Mutating a minibinder against a cyanobacterial DUF2808 protein

The target is a DUF2808 domain-containing protein from Cyanophyceae.

Target sequence: MSPHRTDPQLLWRSPLAALTTLAMLASSFVSPATAVKLSDGRTYFENPPRLEKASVSQNAAYASSIYSFILTIPEKAGEPLGSVLIKPEPSPDYPRFDLSDISVFEGTSRRRRPNQFAFQVTESEKEPRTITLQFDPPIPPGRTITIDIRAFYNPGASGVYLYGVTAFPPGEKPYGQFLGFGRIHIYSVFDGSFFP

Starting binder sequence: SEDDERFKEGFDELRQLVRIYERREANGGSTAADDAEHERILMKLIKFMNRNNIPYVLKRLAKVLMDEYGYSKAEAEALVHILLR

The two are predicted to dock like this:
Amino acid sequence: MSPHRTDPQLLWRSPLAALTTLAMLASSFVSPATAVKLSDGRTYFENPPRLEKASVSQNAAYASSIYSFILTIPEKAGEPLGSVLIKPEPSPDYPRFDLSDISVFEGTSRRRRPNQFAFQVTESEKEPRTITLQFDPPIPPGRTITIDIRAFYNPGASGVYLYGVTAFPPGEKPYGQFLGFGRIHIYSVFDGSFFP
Amino acid sequence: SEDDERFKEGFDELRQLVRIYERREANGGSTAADDAEHERILMKLIKFMNRNNIPYVLKRLAKVLMDEYGYSKAEAEALVHILLR
């Protein structure tokens, strides 16, 4: 939706994003147990999740691999994690994800048989390889989670591939918080770049 | 050669992808049947590459395109990426 509003609390893609920093955390000390909402009825994180790491299990072009995104939902987030959007930046090539082979678990290692979280996945019809994970139930604050996505194969061209990660609280009108880019470097034997 | 026999599966899969590519060019488009066949063959070739040395297989696929189809090295390398999409 349009980011421009007369309401001073928004937006998304504007200087108001900077306003959600530490100063906003001080305000939360006196907030009642009632809703954490913007004046337009949207829900938002008081202290948003962090993208701790993005990595790939195999970094060769065309290799089958697992893409891992590690997020921490702080104890004082003010909302649980409702959904996550993972959006590759435009490039000449993309990994081919296997959406039937996604897992979300607590912690950073599978070796300890971590708790699993339930989710539904959808893929964008308009933006390539862009996926949303909707958690039901939403994931509580105070957790670190790993999202593992199997790729049938990596992109074919060498380069740094950027994956934008946006977290949403639950609710009918969640306000998304962009967490930054996961950066994943892929290496190909054909040293030529396909990034015109 | 011994490498030719060893990689026959991948070379045959590449040739099938080339055949589909040529049909799409000749017809000015793709059909649902060609898209499904391309997907099936692509997955086989990807699995073959992952069972072997991927950089070496990629170079051998480009060489097949050069030797059997007359492409330059640069054209063959670009076509490999087109066929693998």
């Amino acid at each position: 939706m349009s980011p421009h509003r007369t309401d001073p609390q928004l937006l998304w893609r504007s200087p108001l994003a900077a306003l959600t920093t530490l100063a906003m955390l001080a305000s939360s000390f006196v907030s009642p147990a009632t809703a954490v909402k913007l004046s337009d009825g949207r829900t938002y994180f008081e202290n948003p999740p962090r993208l701790e790491k993005a990595s790939v299990s195999q970094n060769a072009a065309y290799a089958s691999s697992i893409y891992s995104f590690i997020l921490t939902i702080p104890e004082k987030a003010g909302e649980p994690l409702g959904s996550v959007l993972i959006k590759p930046e435009p490039s000449p090539d993309y990994p081919r994800f296997d959406l039937s082979d996604i897992s979300v678990f607590e912690g950073t290692s599978r070796r300890r048989r971590p708790n699993q979280f339930a989710f539904q996945v959808t893929e964008s019809e308009k933006e390539p390889r862009t996926i949303t994970l909707q958690f039901d139930p939403p994931i509580p604050p105070g957790r670190t989670i790993t999202i593992d996505i199997r790729a049938f194969y990596n992109p074919g061209a060498s380069g740094v591939y950027l994956y934008g990660v946006t977290a949403f609280p639950p609710g009918e009108k969640p306000y998304g918080q962009f967490l930054g880019f996961g950066r994943i470097h892929i290496y190909s034997v054909f040293d030529g770049s396909f990034f015109p | 050669s011994e490498d030719d026999e060893r990689f026959k599966e991948g070379f045959d899969e590449l040739r099938q992808l080339v055949r589909i590519y040529e049909r799409r060019e000749a017809n000015g488009g793709s059909t649902a049947a060609d898209d499904a066949e391309h997907e099936r063959i692509l997955m086989k070739l990807i699995k073959f590459m992952n069972r072997n040395n991927i950089p070496y297989v990629l170079k051998r696929l480009a060489k097949v395109l050069m030797d059997e189809y007359g492409y330059s090295k640069a054209e063959a390398e670009a076509l490999v990426h087109i066929l693998l999409r």

All structures and binding outcomes here are computed predictions, and none has been measured.

1. The first mutant carries M43D in binder helix 2, where the methionine rests against target Phe152 and Tyr153. Relative to the starting design, which serves as the template, the mutation greatly weakens the predicted association. Asp43 loses both aromatic contacts and only grazes target Arg96. A short, charged side chain probably cannot cover the rings as methionine does, so Met43 stays.

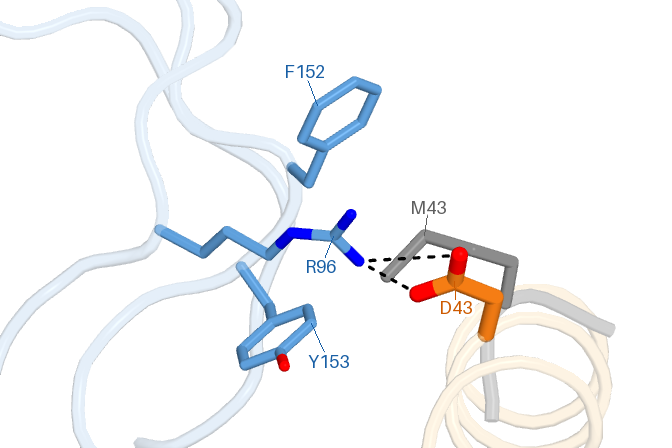
M43D with target Arg96, Phe152 and Tyr153, showing the old side chain in gray, the new one in orange and target residues in blue. These views use one predicted model apiece and draw its polar contacts as dashes; some don't hold up in repeat predictions, and the text doesn't count them.

2. L84N replaces a helix 4 leucine that touches target Tyr62. In the model, it probably impairs binding severely. The mutant cannot be placed reliably on the target, so its contacts are unknown. One plausible cause is the loss of a nonpolar partner for the tyrosine ring.

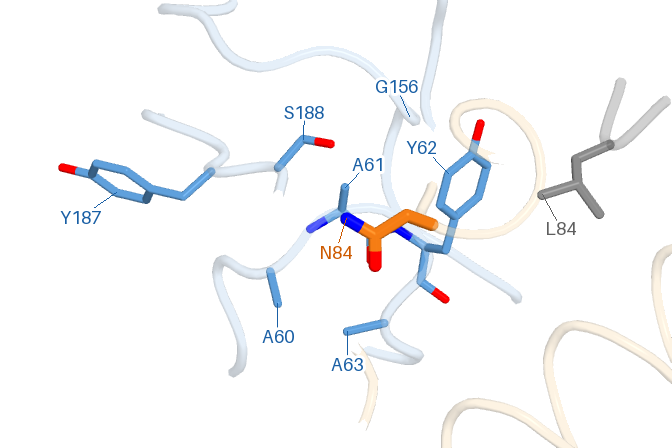
L84N laid onto the template's pose, with nearby target residues including Ala61, Tyr62 and Ala63.

3. L84Y swaps the same leucine beside target Tyr62 for an aromatic residue. Predicted binding trails far behind that of the template, again without a trustworthy pose. Tyrosine has plenty of nonpolar surface, so its size, flat shape or hydroxyl may be the obstacle.

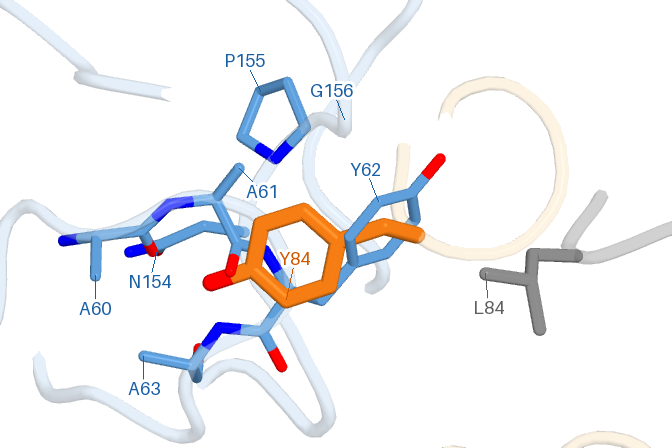
L84Y laid onto the template's pose, among target residues including Tyr62, Pro155 and Gly156.

4. L84Q puts a flexible amide in place of that leucine and its contact with target Tyr62. Compared with the template, the modelled association is much weaker, and no dependable pose emerges. With two amides and an aromatic all faring badly, the position seems to need leucine's aliphatic character and shape. Leu84 is kept.

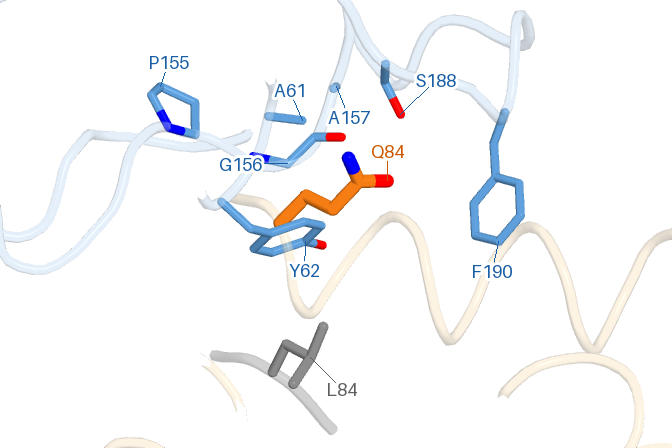
L84Q laid onto the template's pose, near target residues including Tyr62, Gly156 and Phe190.

5. I46W enlarges a helix 2 residue that contacts both Tyr62 and Tyr153 of the target. The mutation is expected to impair binding badly. Trp46 still meets Tyr153 but loses Tyr62, which suggests that the indole is too bulky to fit against both rings. The template is unchanged.

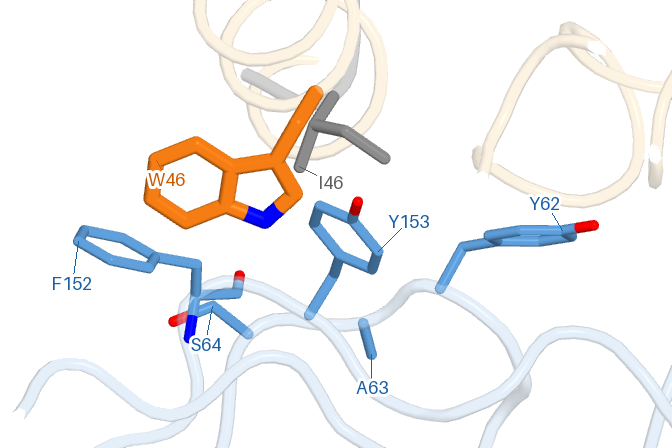
I46W with target Tyr62, Ala63, Ser64, Phe152 and Tyr153.

6. N50D alters a helix 2 asparagine that hydrogen bonds to the target backbone at Tyr62 and Ser64 and lies against Ala63 and Ser64. Computed binding falls far short of the template's, and the mutant's placement is uncertain. Aspartate is almost the same shape, but its side chain cannot donate a hydrogen bond and would repel backbone carbonyls, which may explain the drop. The mutation is discarded.

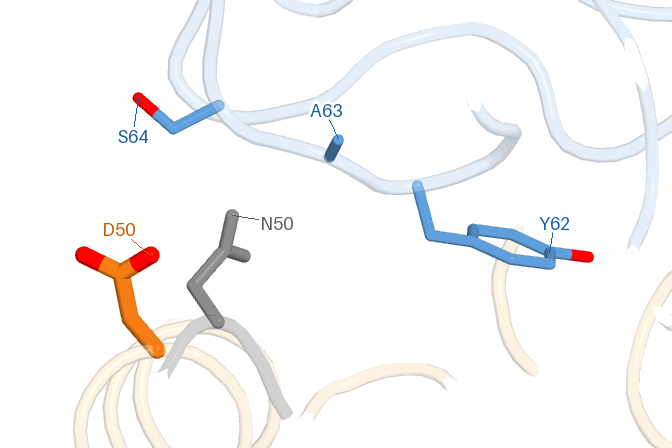
N50D beside target Tyr62, Ala63 and Ser64.

7. L42K puts a charge into helix 2, replacing a leucine that leans on target Tyr153. Relative to the template, it strengthens the predicted association. Lys42 hydrogen bonds to Tyr153, although it also sits near the like charge of target Arg96. Elsewhere, binder Ala62 gains contact with target Phe190, while binder Ile46 loses target Tyr62. The new hydrogen bond and packing may outweigh these costs. This mutant becomes the template.

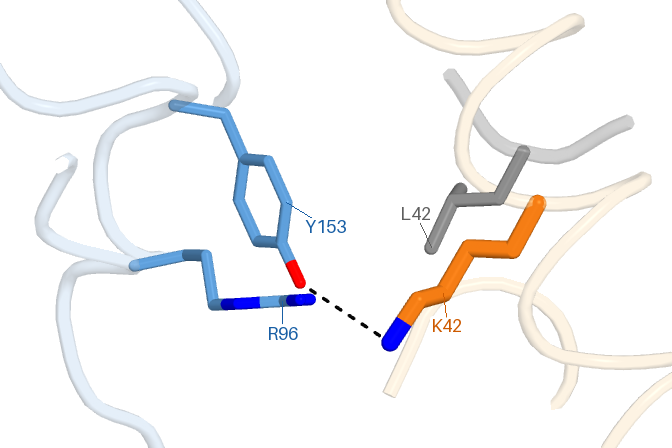
L42K with target Arg96 and Tyr153.

8. M49E also puts a charge into helix 2, at a methionine touching target Tyr62. The prediction is that it greatly impairs binding. There is no reliable pose to inspect, but covering the ring with glutamate would likely mean stripping water from a carboxylate for little return. Met49 stays.

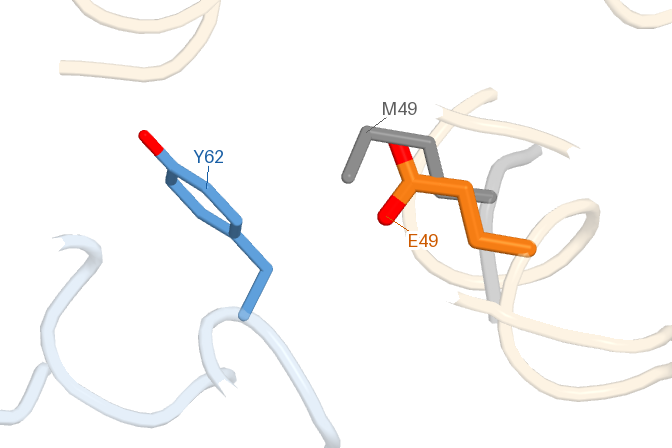
M49E next to target Tyr62.

9. L58Y changes a helix 3 leucine in contact with target Tyr62, Val189 and Phe190. Modelled binding resembles that of the template. Tyr58 keeps the same partners, but the pose shifts. Binder Lys42 trades its hydrogen bond to target Tyr153 for packing and moves away from target Arg96. Binder Met43 and Ile46 pick up target Arg96 and Tyr62, respectively, while binder Lys59 loses target Val189. The gains and losses appear to cancel, and Leu58 is retained.

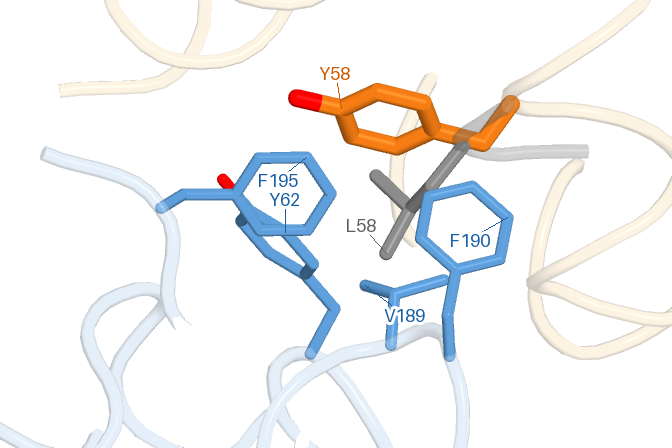
L58Y with target Tyr62, Val189, Phe190 and Phe195.

10. V80W adds bulk in helix 4, where the valine sits against target Phe190. It sharply weakens the computed association relative to the template. Trp80 still touches Phe190, but the binder shifts: its Leu58 loses target Tyr62 and Phe190, and its Lys59 loses target Val189. The large ring seems to pry helix 3 from its partners, so Val80 stays.

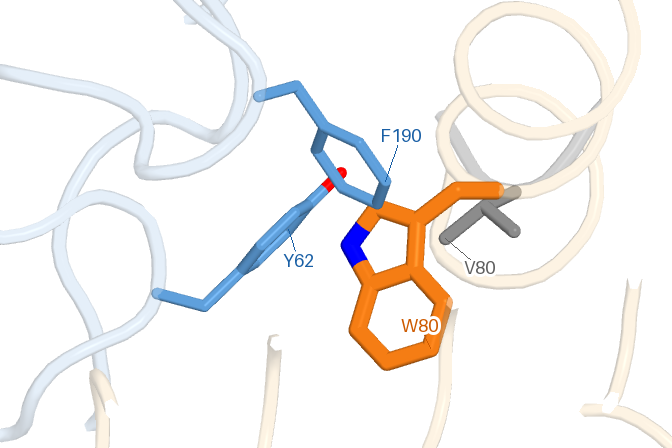
V80W with target Tyr62 and Phe190.

11. H81P replaces a helix 4 histidine that hydrogen bonds to target Tyr62 and contacts that residue, Gly156 and Phe190. In the model, the mutation probably improves binding. Pro81 touches only Phe190, but binder Ile46 regains target Tyr62, and binder Lys42 settles against target Tyr153 and away from Arg96. Proline usually disrupts helices, though it may cost less this near the chain's end. The smaller residue might let helix 2 seat better, since its own contacts do not explain the gain. H81P joins L42K in the template.

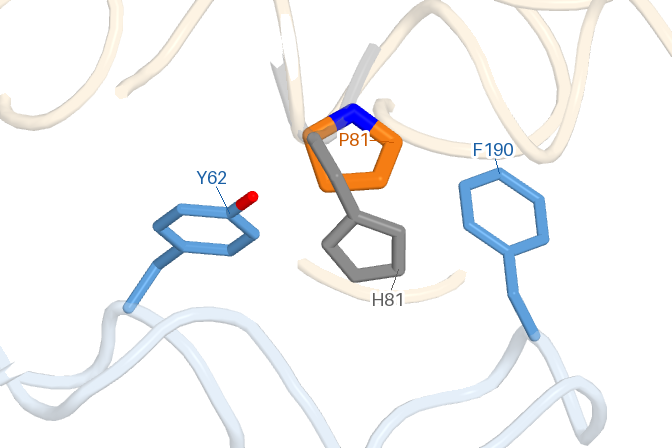
H81P with target Tyr62 and Phe190, the old binder laid onto the new pose.

12. N50Q lengthens the binder asparagine that, in this template, hydrogen bonds to the target backbone at Tyr62 and Ser64 and touches Ala63. Predicted binding surpasses that of the template. Gln50 bonds to the backbone of target Tyr62 and Phe152. Binder Arg85 also gains contact with target Pro92, while binder Lys42 comes near the like charge of target Arg129. Unlike aspartate, glutamine keeps the neutral amide, and its extra reach probably helps by bridging two segments of the target. N50Q is carried forward.

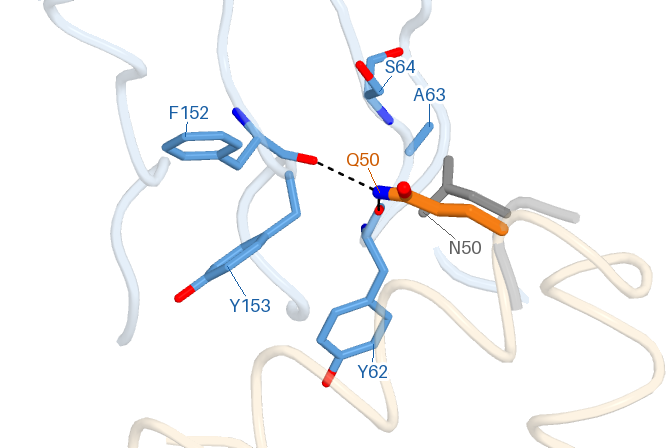
N50Q with target Tyr62, Ala63, Ser64, Phe152 and Tyr153.

13. A78Y places a ring at a helix 4 alanine that touches target Phe194. It leaves the modelled association about where the template has it. Tyr78 finds no consistent partner, and binder Met43 loses contact with target Arg96. The alanine's contact probably contributes little, and the mutation is not adopted.

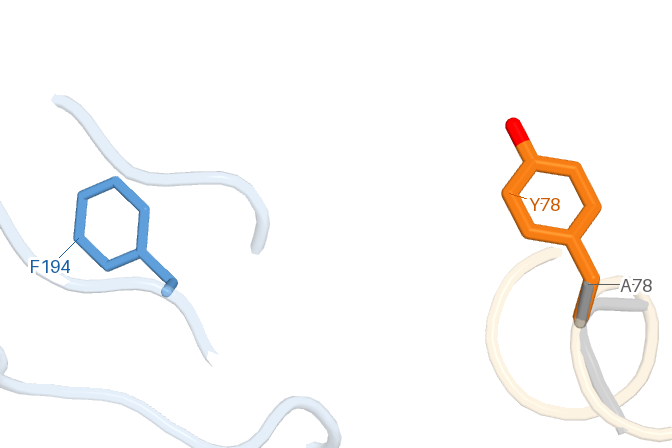
A78Y with target Phe194.

14. A78W tries a larger ring at the same alanine beside target Phe194. It is expected to make little or no difference to binding. The pose shifts, and Trp78 makes no lasting contact with the target. This looks like a peripheral position where bulk is tolerated without benefit, so Ala78 remains.

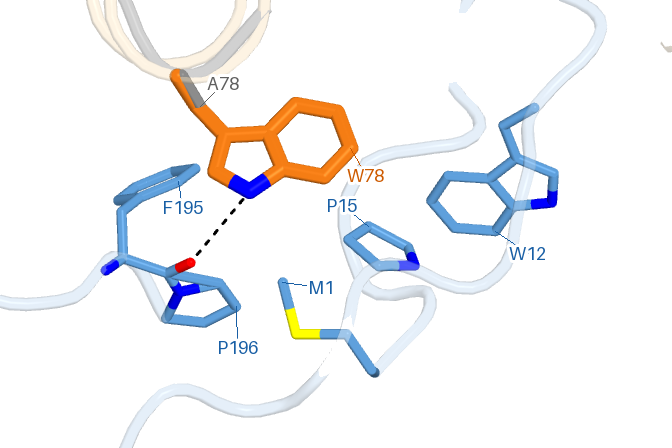
A78W with target residues including Trp12, Phe195 and Pro196, the old binder laid onto the new pose.

15. I46V trims the binder isoleucine that touches target Tyr62 and Tyr153. Computed binding is similar to the template's. Val46 keeps both tyrosines, which tryptophan does not, so a compact branched side chain seems sufficient. Binder Glu39 gains a salt bridge to target Arg129. Binder Lys42 gains one to target Asp93 and moves away from Arg129, but loses its hydrogen bond to Tyr153. These exchanges bring no clear net gain, and Ile46 stays.

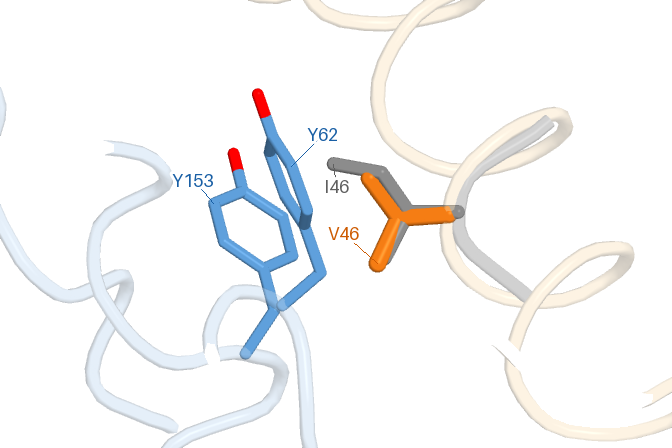
I46V with target Tyr62 and Tyr153.

The best design overall is mutant 12, carrying L42K, N50Q and H81P. Its predicted binding is far better than the starting design's, and its interface is modelled with confidence.

Final binder sequence: SEDDERFKEGFDELRQLVRIYERREANGGSTAADDAEHERIKMKLIKFMQRNNIPYVLKRLAKVLMDEYGYSKAEAEALVPILLR

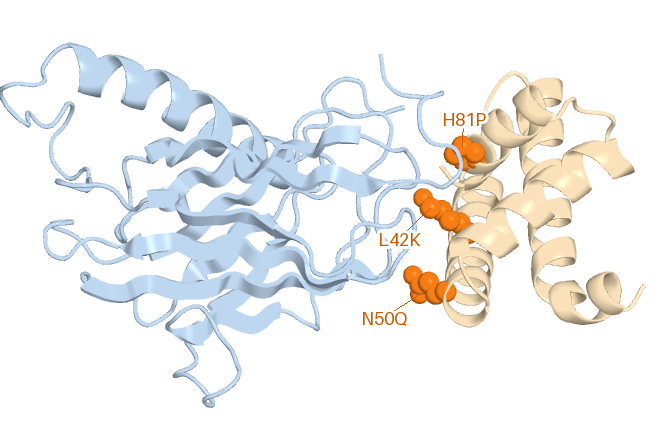
The whole final complex, with the target in pale blue, the binder in pale orange and the side chains changed by L42K, N50Q and H81P as orange spheres.

The predictions favor a binder that covers target Tyr62, Phe152, Tyr153 and Phe190 with nonpolar side chains of moderate size. On the binder, that means methionine at 43 and 49, isoleucine or valine at 46, valine at 80 and leucine at 84. Position 58 accepts leucine or tyrosine, and proline is preferred to histidine at 81.

Around this core, they favor a neutral amide at binder position 50 to bond with the target backbone, with glutamine ahead of asparagine, and lysine over leucine at 42, beside target Tyr153. In the final model, binder Glu39 also pairs with target Arg96 and binder Arg85 bonds to the backbone of target Pro92, though no mutant tests either directly.

The changes to avoid, according to the predictions, are acidic residues at binder positions 43, 49 and 50, tryptophan at 46 or 80, and amides or tyrosine at 84. Large aromatics at 78 are tolerated but offer no predicted benefit.